# A nanobody against a RidA family protein, substitution by substitution

The target was a RidA/YER057c/UK114 family protein.

Target sequence: MNIQRMQTNDRLSGAVSFGELVFLSGQVPTNRSLDVAGQTIEVLAKIDSLLAEAGSDRNRLLSAQIWLKNIEQDFAAMNQEWINWLPQDCAPARATVEARLASGDVLVEIMVIAARAS

Starting nanobody, numbered sequentially along the chain: EVQLVESGGGLVQPGGSLTLSCAASGFTSIPVMEAWYRQAPGKKRELVAYISSSGYTNYMKSVKGRFTISRDNAKNSVYLQMNSLRAEDTAVYYCAALAFFDPYYYWGQGTLVTVSS

The predicted pose of the binder on its target:
């Protein structure tokens, strides 16, 4: 059973596949001047790109972890974009919590696990 | 190929109005986000407003209440209605789009807006 790594640098891989499972690193926005809705849109686009590279897609999500810098303020706006992005009947197991993120202007980070397509 | 073409820039007096247009082609679906940026001489390019594929909009503080971003899906076009223009709004305005399944921005060539008496 092979481990494949994609988008790798000295500290992490953007995606790691092992058998039928694909693990994505936590994705953060590039344009951090956006509000949480905009940052979520960017993060989800990065997730789409990594999933596609790993032979998966948003129909095949298994698990998602979402970290928000300010959950009370930002949950609804993040969640609206998450719901808009999800395909019908494809919601993963999800946890959403508040956390201090690596940079003060990062409002959201999302990490997913997905199944590879056959 | 994806193309963004801005139009509607020009010279306008303070207090005046302009409508900027951005015609998009080559996208297979509505972009996940479309935005207007501006860059004044000697300054960094800054986000002015964006609209998401779900219709959510957001504006930089200095333009909120004066500028309105909108989208016409039938024409594949995004507009920036700029009212109550001020000298500090003088800049090159760029249309940008974040494509579905493509995590980088596409940019137009820019259109110059000059607010001067």
């Amino acid at each position: 059973m092979n481990i494949q790594r994609m988008q790798t640098n000295d500290r992490l891989s953007g995606a790691v596949s092992f058998g039928e499972l694909v693990f994505l690193s936590g994705q953060v926005p590039t344009n951090r001047s956006l509000d949480v809705a905009g940052q979520t849109i960017e993060v989800l686009a990065k997730i789409d790109s990594l999933l596609a590279e790993a032979g998966s897609d948003r129909n095949r999500l298994l698990s998602a972890q979402i970290w928000l810098k300010n959950i009370e303020q930002d949950f609804a706006a993040m969640n609206q974009e998450w719901i808009n992005w999800l395909p019908q009947d494809c919601a993963p197991a999800r946890a959403t919590v508040e956390a201090r993120l690596a940079s003060g202007d990062v409002l959201v980070e999302i990490m997913v696990i997905a199944a590879r397509a056959s | 190929e994806v193309q963004l073409v801005e139009s509607g820039g020009g010279l306008v007096q303070p207090g005046g109005s302009l409508t900027l247009s951005c015609a998009a082609s080559g996208f297979t679906s509505i972009p996940v986000m479309e935005a207007w940026y501006r860059q004044a001489p000697g300054k960094k390019r800054e986000l002015v407003a964006y609209i998401s594929s779900s219709g959510y909009t957001n504006y930089m503080k200095s333009v909120k209440g004066r500028f309105t971003i909108s989208r016409d899906n039938a024409k594949n076009s995004v507009y920036l209605q700029m009212n109550s223009l001020r000298a500090e709004d003088t800049a090159v305005y760029y249309c940008a789009a974040l494509a579905f399944f493509d995590p980088y921005y596409y940019w137009g060539q820019g259109t110059l807006v000059t607010v001067s008496s």

All structures and binding effects described here were computed, and none should be taken as an experimental finding.

## CDR3 beside target Lys46 and Ser49

The short version for P103L: likely worse binding than the starting design, which remained the running best. Binder Pro103 had rested against target Lys46 and Ser49. The leucine variant could not be placed reliably on the target, so its contacts offered no explanation.

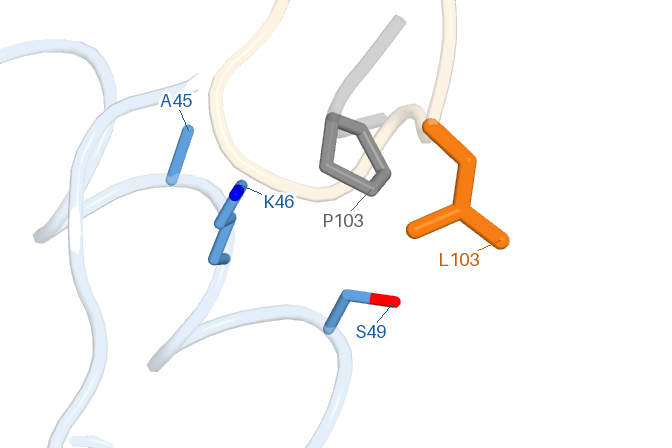
P103L laid onto the earlier pose, with the old side chain gray, the new one orange, and target Ala45, Lys46 and Ser49 blue. These views use one predicted model apiece and draw its polar contacts as dashes; the description keeps to bonds found in a majority of the models.

Predicted binding by the variant with F100Y, F101G and P103G far surpassed that of the running best, and all three substitutions were carried forward. Binder Tyr100 kept the packing that phenylalanine had made against target Arg58 and added a hydrogen bond to it. The glycines only grazed the target, where binder Phe101 had packed against target Asp48, and binder Pro103 against target Lys46 and Ser49. The added hydroxyl or a more flexible loop may have helped, but their effects could not be separated.

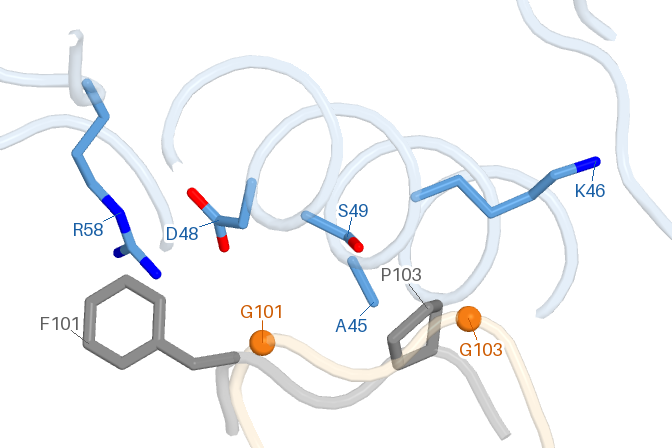
F101G and P103G with target Ala45, Lys46, Asp48, Ser49 and Arg58.

## The loops around target Asp35, Ile41 and Glu42

M33Y and Y50K, applied to this binder, yielded a much looser binder in the model, with no dependable pose. Binder Met33 had lain against target Leu34, Gly38 and Ile41, while binder Tyr50 had hydrogen-bonded to target Asp35 and the backbone of target Gly38. A stiff ring replacing flexible methionine, or a charged chain replacing tyrosine, could each have spoiled this fit.

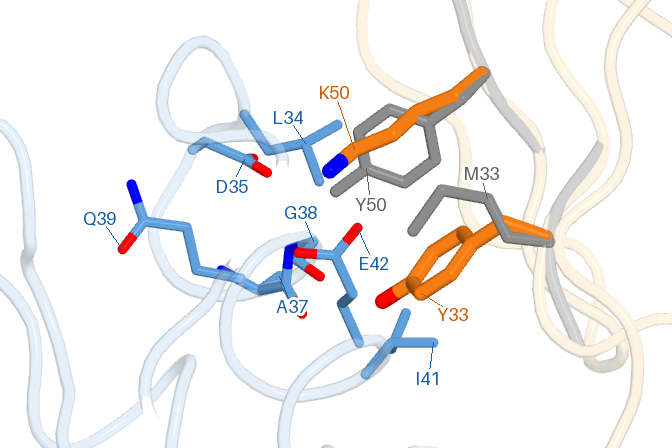
M33Y and Y50K laid onto the earlier pose, near target Leu34, Asp35, Gly38 and Ile41.

The computed change in binding for S54K, N58L and Y100I was a large decrease, and the pose was uncertain. Binder Ser54 had only brushed target Glu81 and Asn84, but binder Asn58 had hydrogen-bonded to target Asp35, and binder Tyr100 to target Arg58. Leucine and isoleucine side chains cannot form such bonds, which may account for part of the loss.

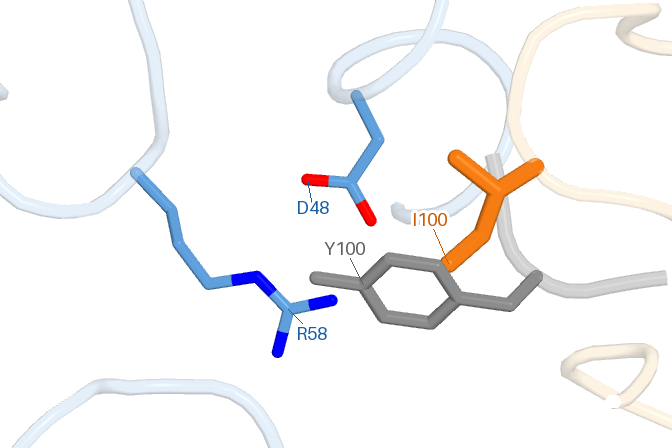
Y100I with target Asp48 and Arg58.

The binder bearing N58F, Y104S and Y105H was predicted to stick far worse than the running best, and no trustworthy complex emerged. Binder Tyr104 had made no steady contact, whereas binder Asn58 and Tyr105 had hydrogen-bonded to target Asp35 and Glu42, respectively. Phenylalanine has no side-chain donor and histidine is shorter than tyrosine, so both carboxylates may have lost a partner.

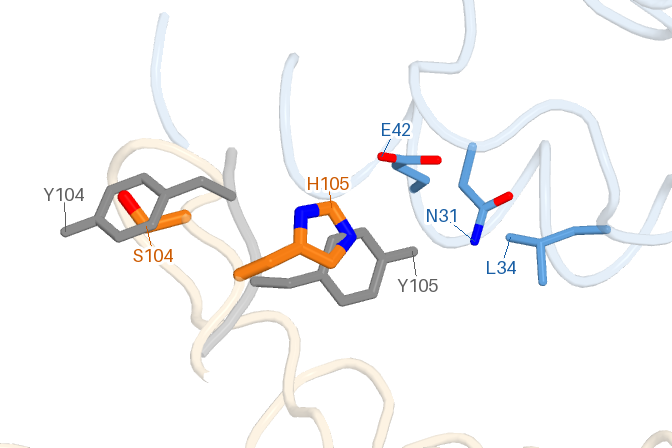
Y105H and Y104S with target Asn31, Leu34 and Glu42.

In short, S52R with G101A likely made binding much worse. Binder Ser52 had just reached target Ile41, and binder Gly101 had skimmed target Asp48 and Ser49. Light contact need not mean spare room: arginine may have crowded the interface, or alanine restricted the loop. Without a reliable pose, both remained guesses.

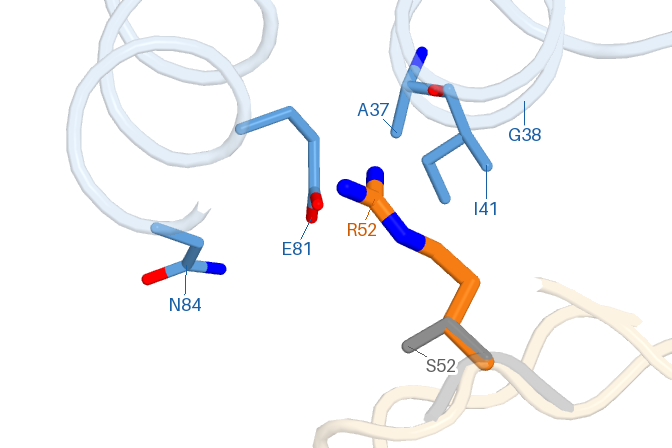
S52R laid onto the earlier pose, near target Ile41, Glu81 and Asn84.

Modelled binding by the M33F and N58K variant trailed far behind that of the running best, and its position on the target was unresolved. Phenylalanine preserved the hydrophobic character of binder Met33 but not its ability to mould around target Leu34, Gly38 and Ile41. Lysine replaced an amide that had hydrogen-bonded to target Asp35. Either could have been costly.

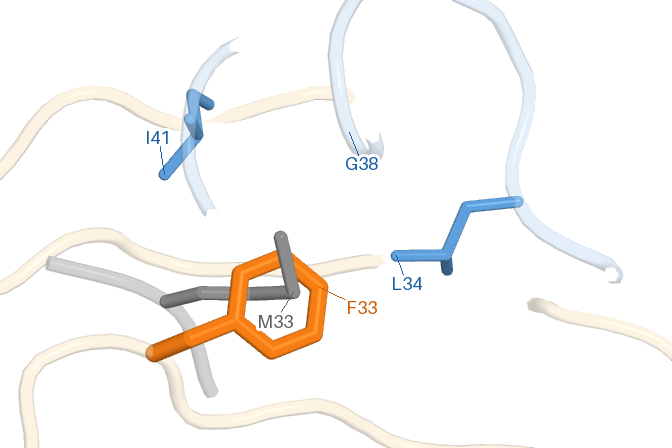
M33F with target Leu34, Gly38 and Ile41.

Applied together, S54I and Y105H gave a binder expected to hold far more loosely, with no convincing pose. Isoleucine put a hydrophobic group where binder Ser54 had bordered the polar target residues Glu81 and Asn84, and histidine replaced the tyrosine bonded to target Glu42. Y105H had now appeared in two poorly ranked designs, though in neither alone.

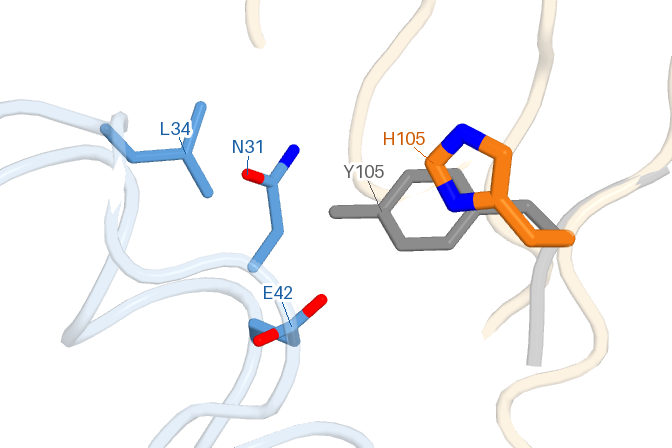
Y105H laid onto the earlier pose, near target Asn31, Leu34 and Glu42.

## Polar side chains in CDR2 and CDR3

For S54N with D102E, the predicted change was a steep decrease in binding. Binder Asn54 still grazed target Asn84 but no longer Glu81. Binder Glu102 lightly touched target Ala45 and Lys46, as aspartate had, and also reached target Ser49. These small shifts did not explain so large a loss.

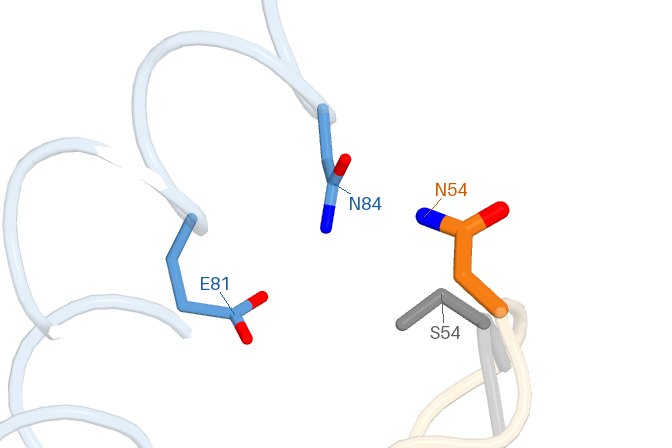
S54N with target Glu81 and Asn84.

The binder bearing only N58K was computed to stick much worse than the running best. Binder Lys58 still lay against target Asp35, but asparagine's hydrogen bond was gone, and binder Met33 lost its packing against target Gly38. An opposite charge was apparently no substitute for a well-placed amide. This substitution alone could also have accounted for the earlier result with M33F.

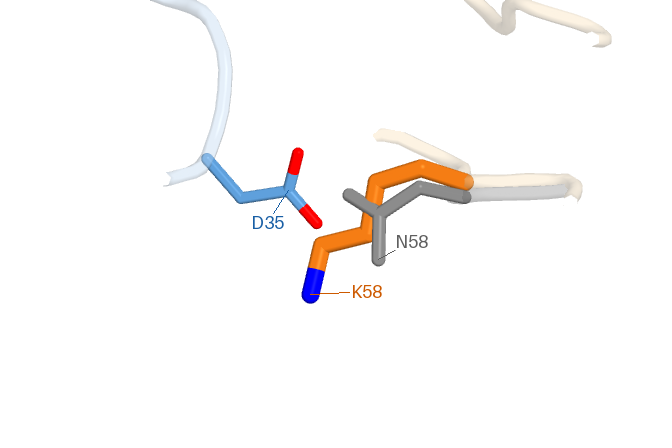
N58K with target Asp35.

The short version for D102I: likely better binding, making this design the running best. Binder Asp102 had skimmed target Ala45 and Lys46, and isoleucine merely brushed target Ser49. The new packing appeared elsewhere: binder Tyr37 against target Asn31, binder Tyr56 against target Asp35, and binder Tyr100 against target Leu44. Removing a negative charge or adding a branched side chain may have seated the loop better.

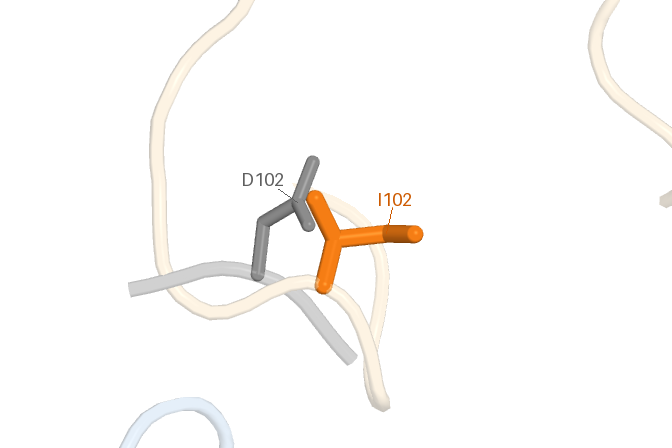
D102I, with no target residue close enough to be drawn.

## Side chains facing target Ile41, Leu44 and Asp35

Predicted binding with Y100D and G101N fell far short of the new running best, and the variant could not be positioned with confidence. Binder Tyr100 had by now nestled against target Leu44, Ala45, Arg58 and Trp85, while the backbone of binder Gly101 hydrogen-bonded to target Asp48. Aspartate probably suited that largely hydrophobic patch poorly, and asparagine may have altered the neighbouring backbone.

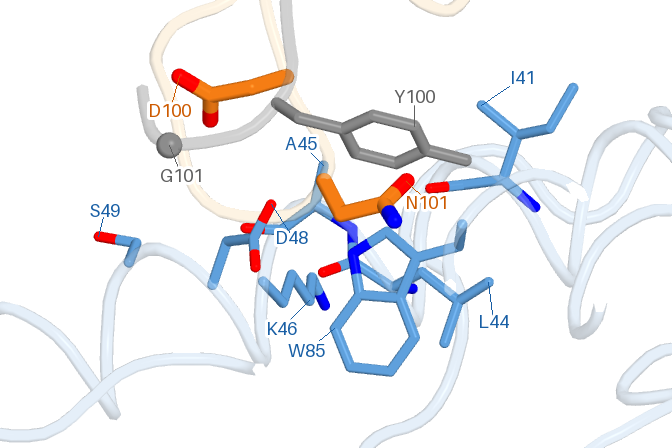
G101N and Y100D laid onto the earlier pose, near target Leu44, Ala45, Asp48 and Trp85.

V32E, M33F and N58P yielded a far looser binder in the prediction, without a settled pose. Binder Val32 and Met33 had both packed against target Ile41, an unfavourable neighbour for a charged glutamate. Proline also removed the amide that had bonded to target Asp35, so there were several plausible causes.

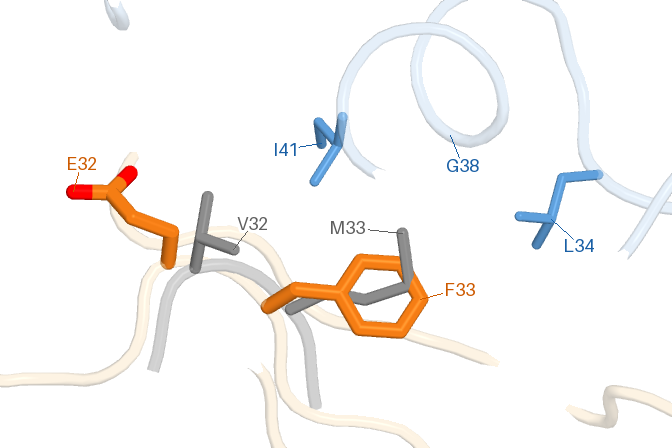
M33F and V32E with target Leu34, Gly38 and Ile41.

The modelled change in binding for V32I, Y56R and G103P was a decrease. Binder Ile32 kept valine's contact with target Ile41, and binder Pro103 packed against target Lys46 and Ser49, where glycine had made only light contact. Binder Arg56 stayed against target Ala37 but traded tyrosine's hydrogen bond to target Asp35 for a salt bridge with target Glu81. Meanwhile, binder Tyr100 lost its packing against target Leu44, Ala45 and Trp85. The losses seem to have outweighed the new contacts.

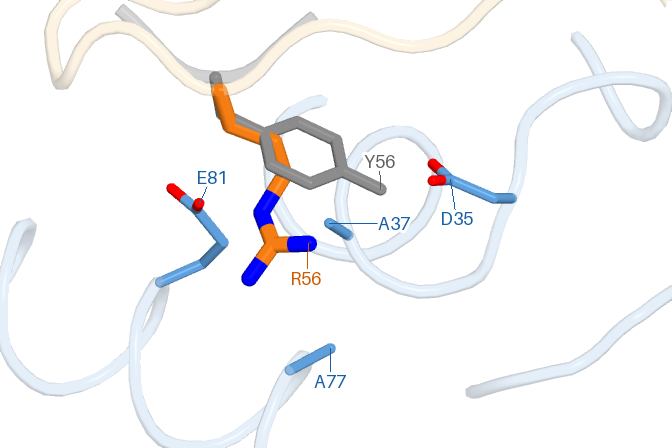
Y56R with target Asp35, Ala37, Ala77 and Glu81.

The binder bearing Y50F and Y56G was expected to stick far worse than the running best, and it adopted a different pose. Both tyrosines had hydrogen-bonded to target Asp35. Binder Phe50 now lay against target Leu34, Gly38 and Ile41, while binder Gly56 scarcely reached target Ile41. Losing those bonds may have let the nanobody shift.

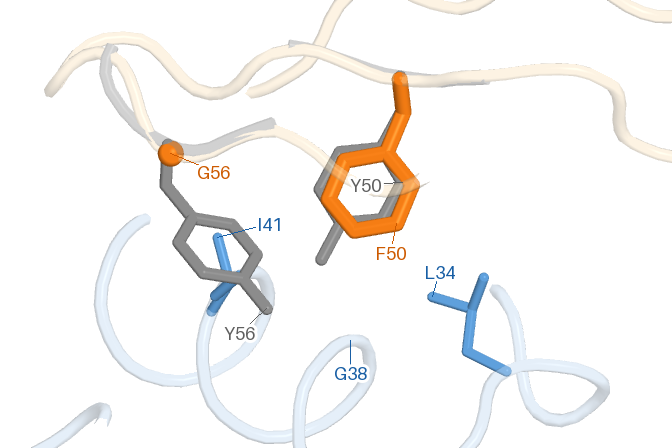
Y50F and Y56G, with the old binder laid onto the new pose, near target Leu34, Gly38 and Ile41.

In brief, Y100L likely weakened binding. Where binder Tyr100 had covered target Leu44, Ala45, Arg58 and Trp85, leucine only grazed target Asp48 and Arg58. Binder Gly101 also lost its backbone hydrogen bond to target Asp48, and binder Tyr56 its packing against target Asp35. This single substitution suggested that hydrophobicity was not enough here, and that the ring's size and reach mattered.

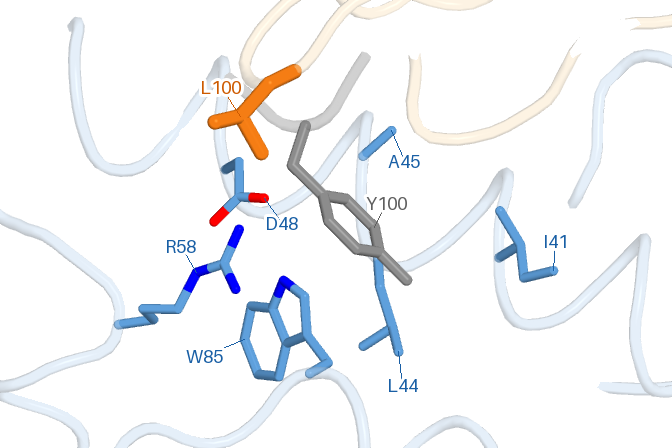
Y100L with target Leu44, Ala45, Asp48, Arg58 and Trp85.

Computed binding by the Y50K variant trailed that of the running best by a wide margin, with no reliable pose. Binder Tyr50 had packed against target Leu34, Asp35 and Gly38 while hydrogen-bonding to the aspartate and the glycine backbone. Lysine could in principle pair with the aspartate, but presumably could not replace a flat ring holding a hydroxyl in position.

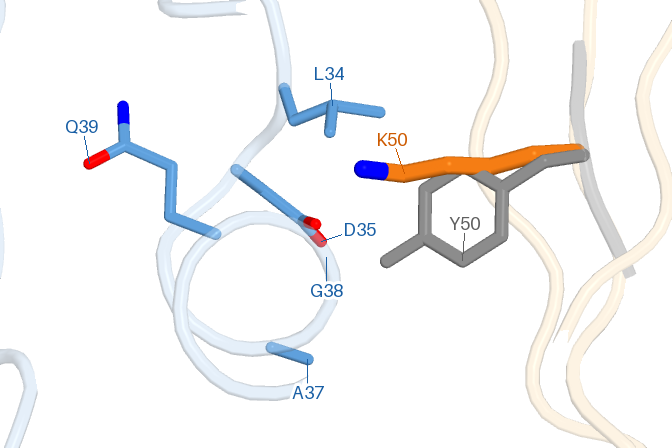
Y50K laid onto the earlier pose, near target Leu34, Asp35 and Gly38.

## Target Lys46 and the wider binding face

E34M and G103I, applied to this binder, yielded a predicted tighter binder, and both were carried forward. Binder Ile103 packed against target Lys46, whereas glycine had only skimmed target Ala45 and Ser49. Binder position 34 made no steady target contact before or after. Elsewhere, binder Ser52, Ser53 and Ser54 gained hydrogen bonds to target Glu81, Asn84 and Gln80, respectively. Binder Met33 and Leu47 lost their packing against target Leu34, as did binder Tyr37 against target Asn31. The nanobody may have settled toward the helix carrying target Glu81, though neither substitution could be credited alone.

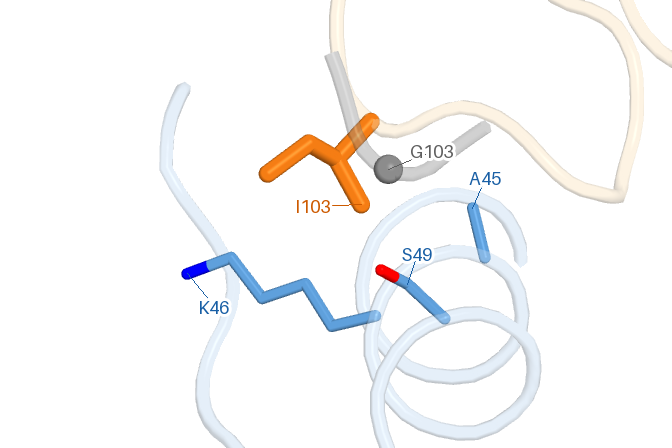
G103I with target Ala45, Lys46 and Ser49.

The predicted effect of Y50K, I103Y and Y105E was a large decrease in binding, and the complex was poorly defined. Y50K had already been damaging by itself. In addition, tyrosine replaced the isoleucine resting against target Lys46, and glutamate put a negative charge where binder Tyr105 had bonded to target Glu42, probably inviting repulsion.

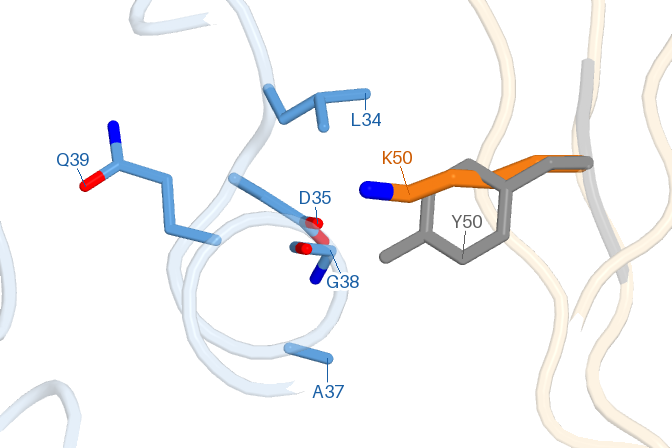
Y50K in this variant, laid onto the earlier pose, near target Leu34, Asp35, Ala37 and Gly38.

## The whole interface

The best design overall carried E34M, F100Y, F101G, D102I and P103I relative to the start. It was predicted to bind far better than the starting design, with a confidently modelled interface.

Its sequence: EVQLVESGGGLVQPGGSLTLSCAASGFTSIPVMMAWYRQAPGKKRELVAYISSSGYTNYMKSVKGRFTISRDNAKNSVYLQMNSLRAEDTAVYYCAALAYGIIYYYWGQGTLVTVSS

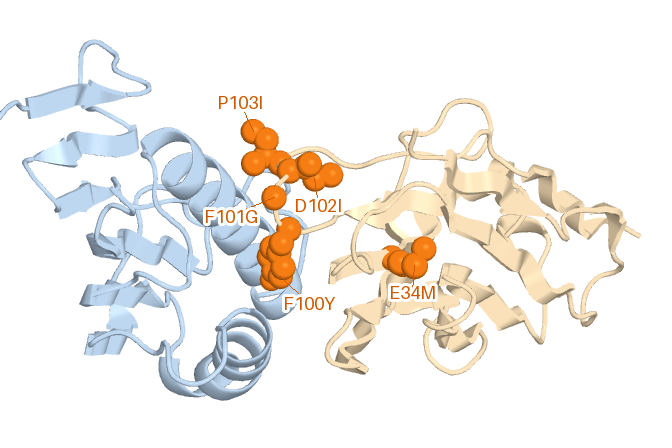
The final complex, with the target pale blue, the binder pale orange and the side chains that differ from the start as orange spheres.

The predictions favoured neutral hydrogen-bond donors facing the target's acidic residues: binder Tyr50, Tyr56 and Asn58 around target Asp35, and binder Tyr105 at target Glu42. Single substitutions supported this at positions 50 and 58, while positions 56 and 105 changed only alongside others. In the best design, small polar serines at binder positions 52 to 54 met target Gln80, Glu81 and Asn84, and binder Tyr37 hydrogen-bonded to target Asn31.

For packing, the models favoured hydrophobic Val32 and Met33 on the binder against target Ile41, and a large aromatic side chain, binder Tyr100, across target Leu44, Ala45, Arg58 and Trp85. CDR3 fared best with glycine at 101 and isoleucine at 102 and 103, although leucine's poorer showing at 103 in the starting loop warned against treating hydrophobic residues as interchangeable.

The clearest things to avoid, by these predictions, were lysine at binder position 50 or 58, despite the nearby negative charge, and leucine in place of the ring at 100. Combined substitutions also argued, less directly, against acidic side chains at binder positions 32, 100, 102 and 105, and against enlarging binder Ser52, Ser54 or Gly101.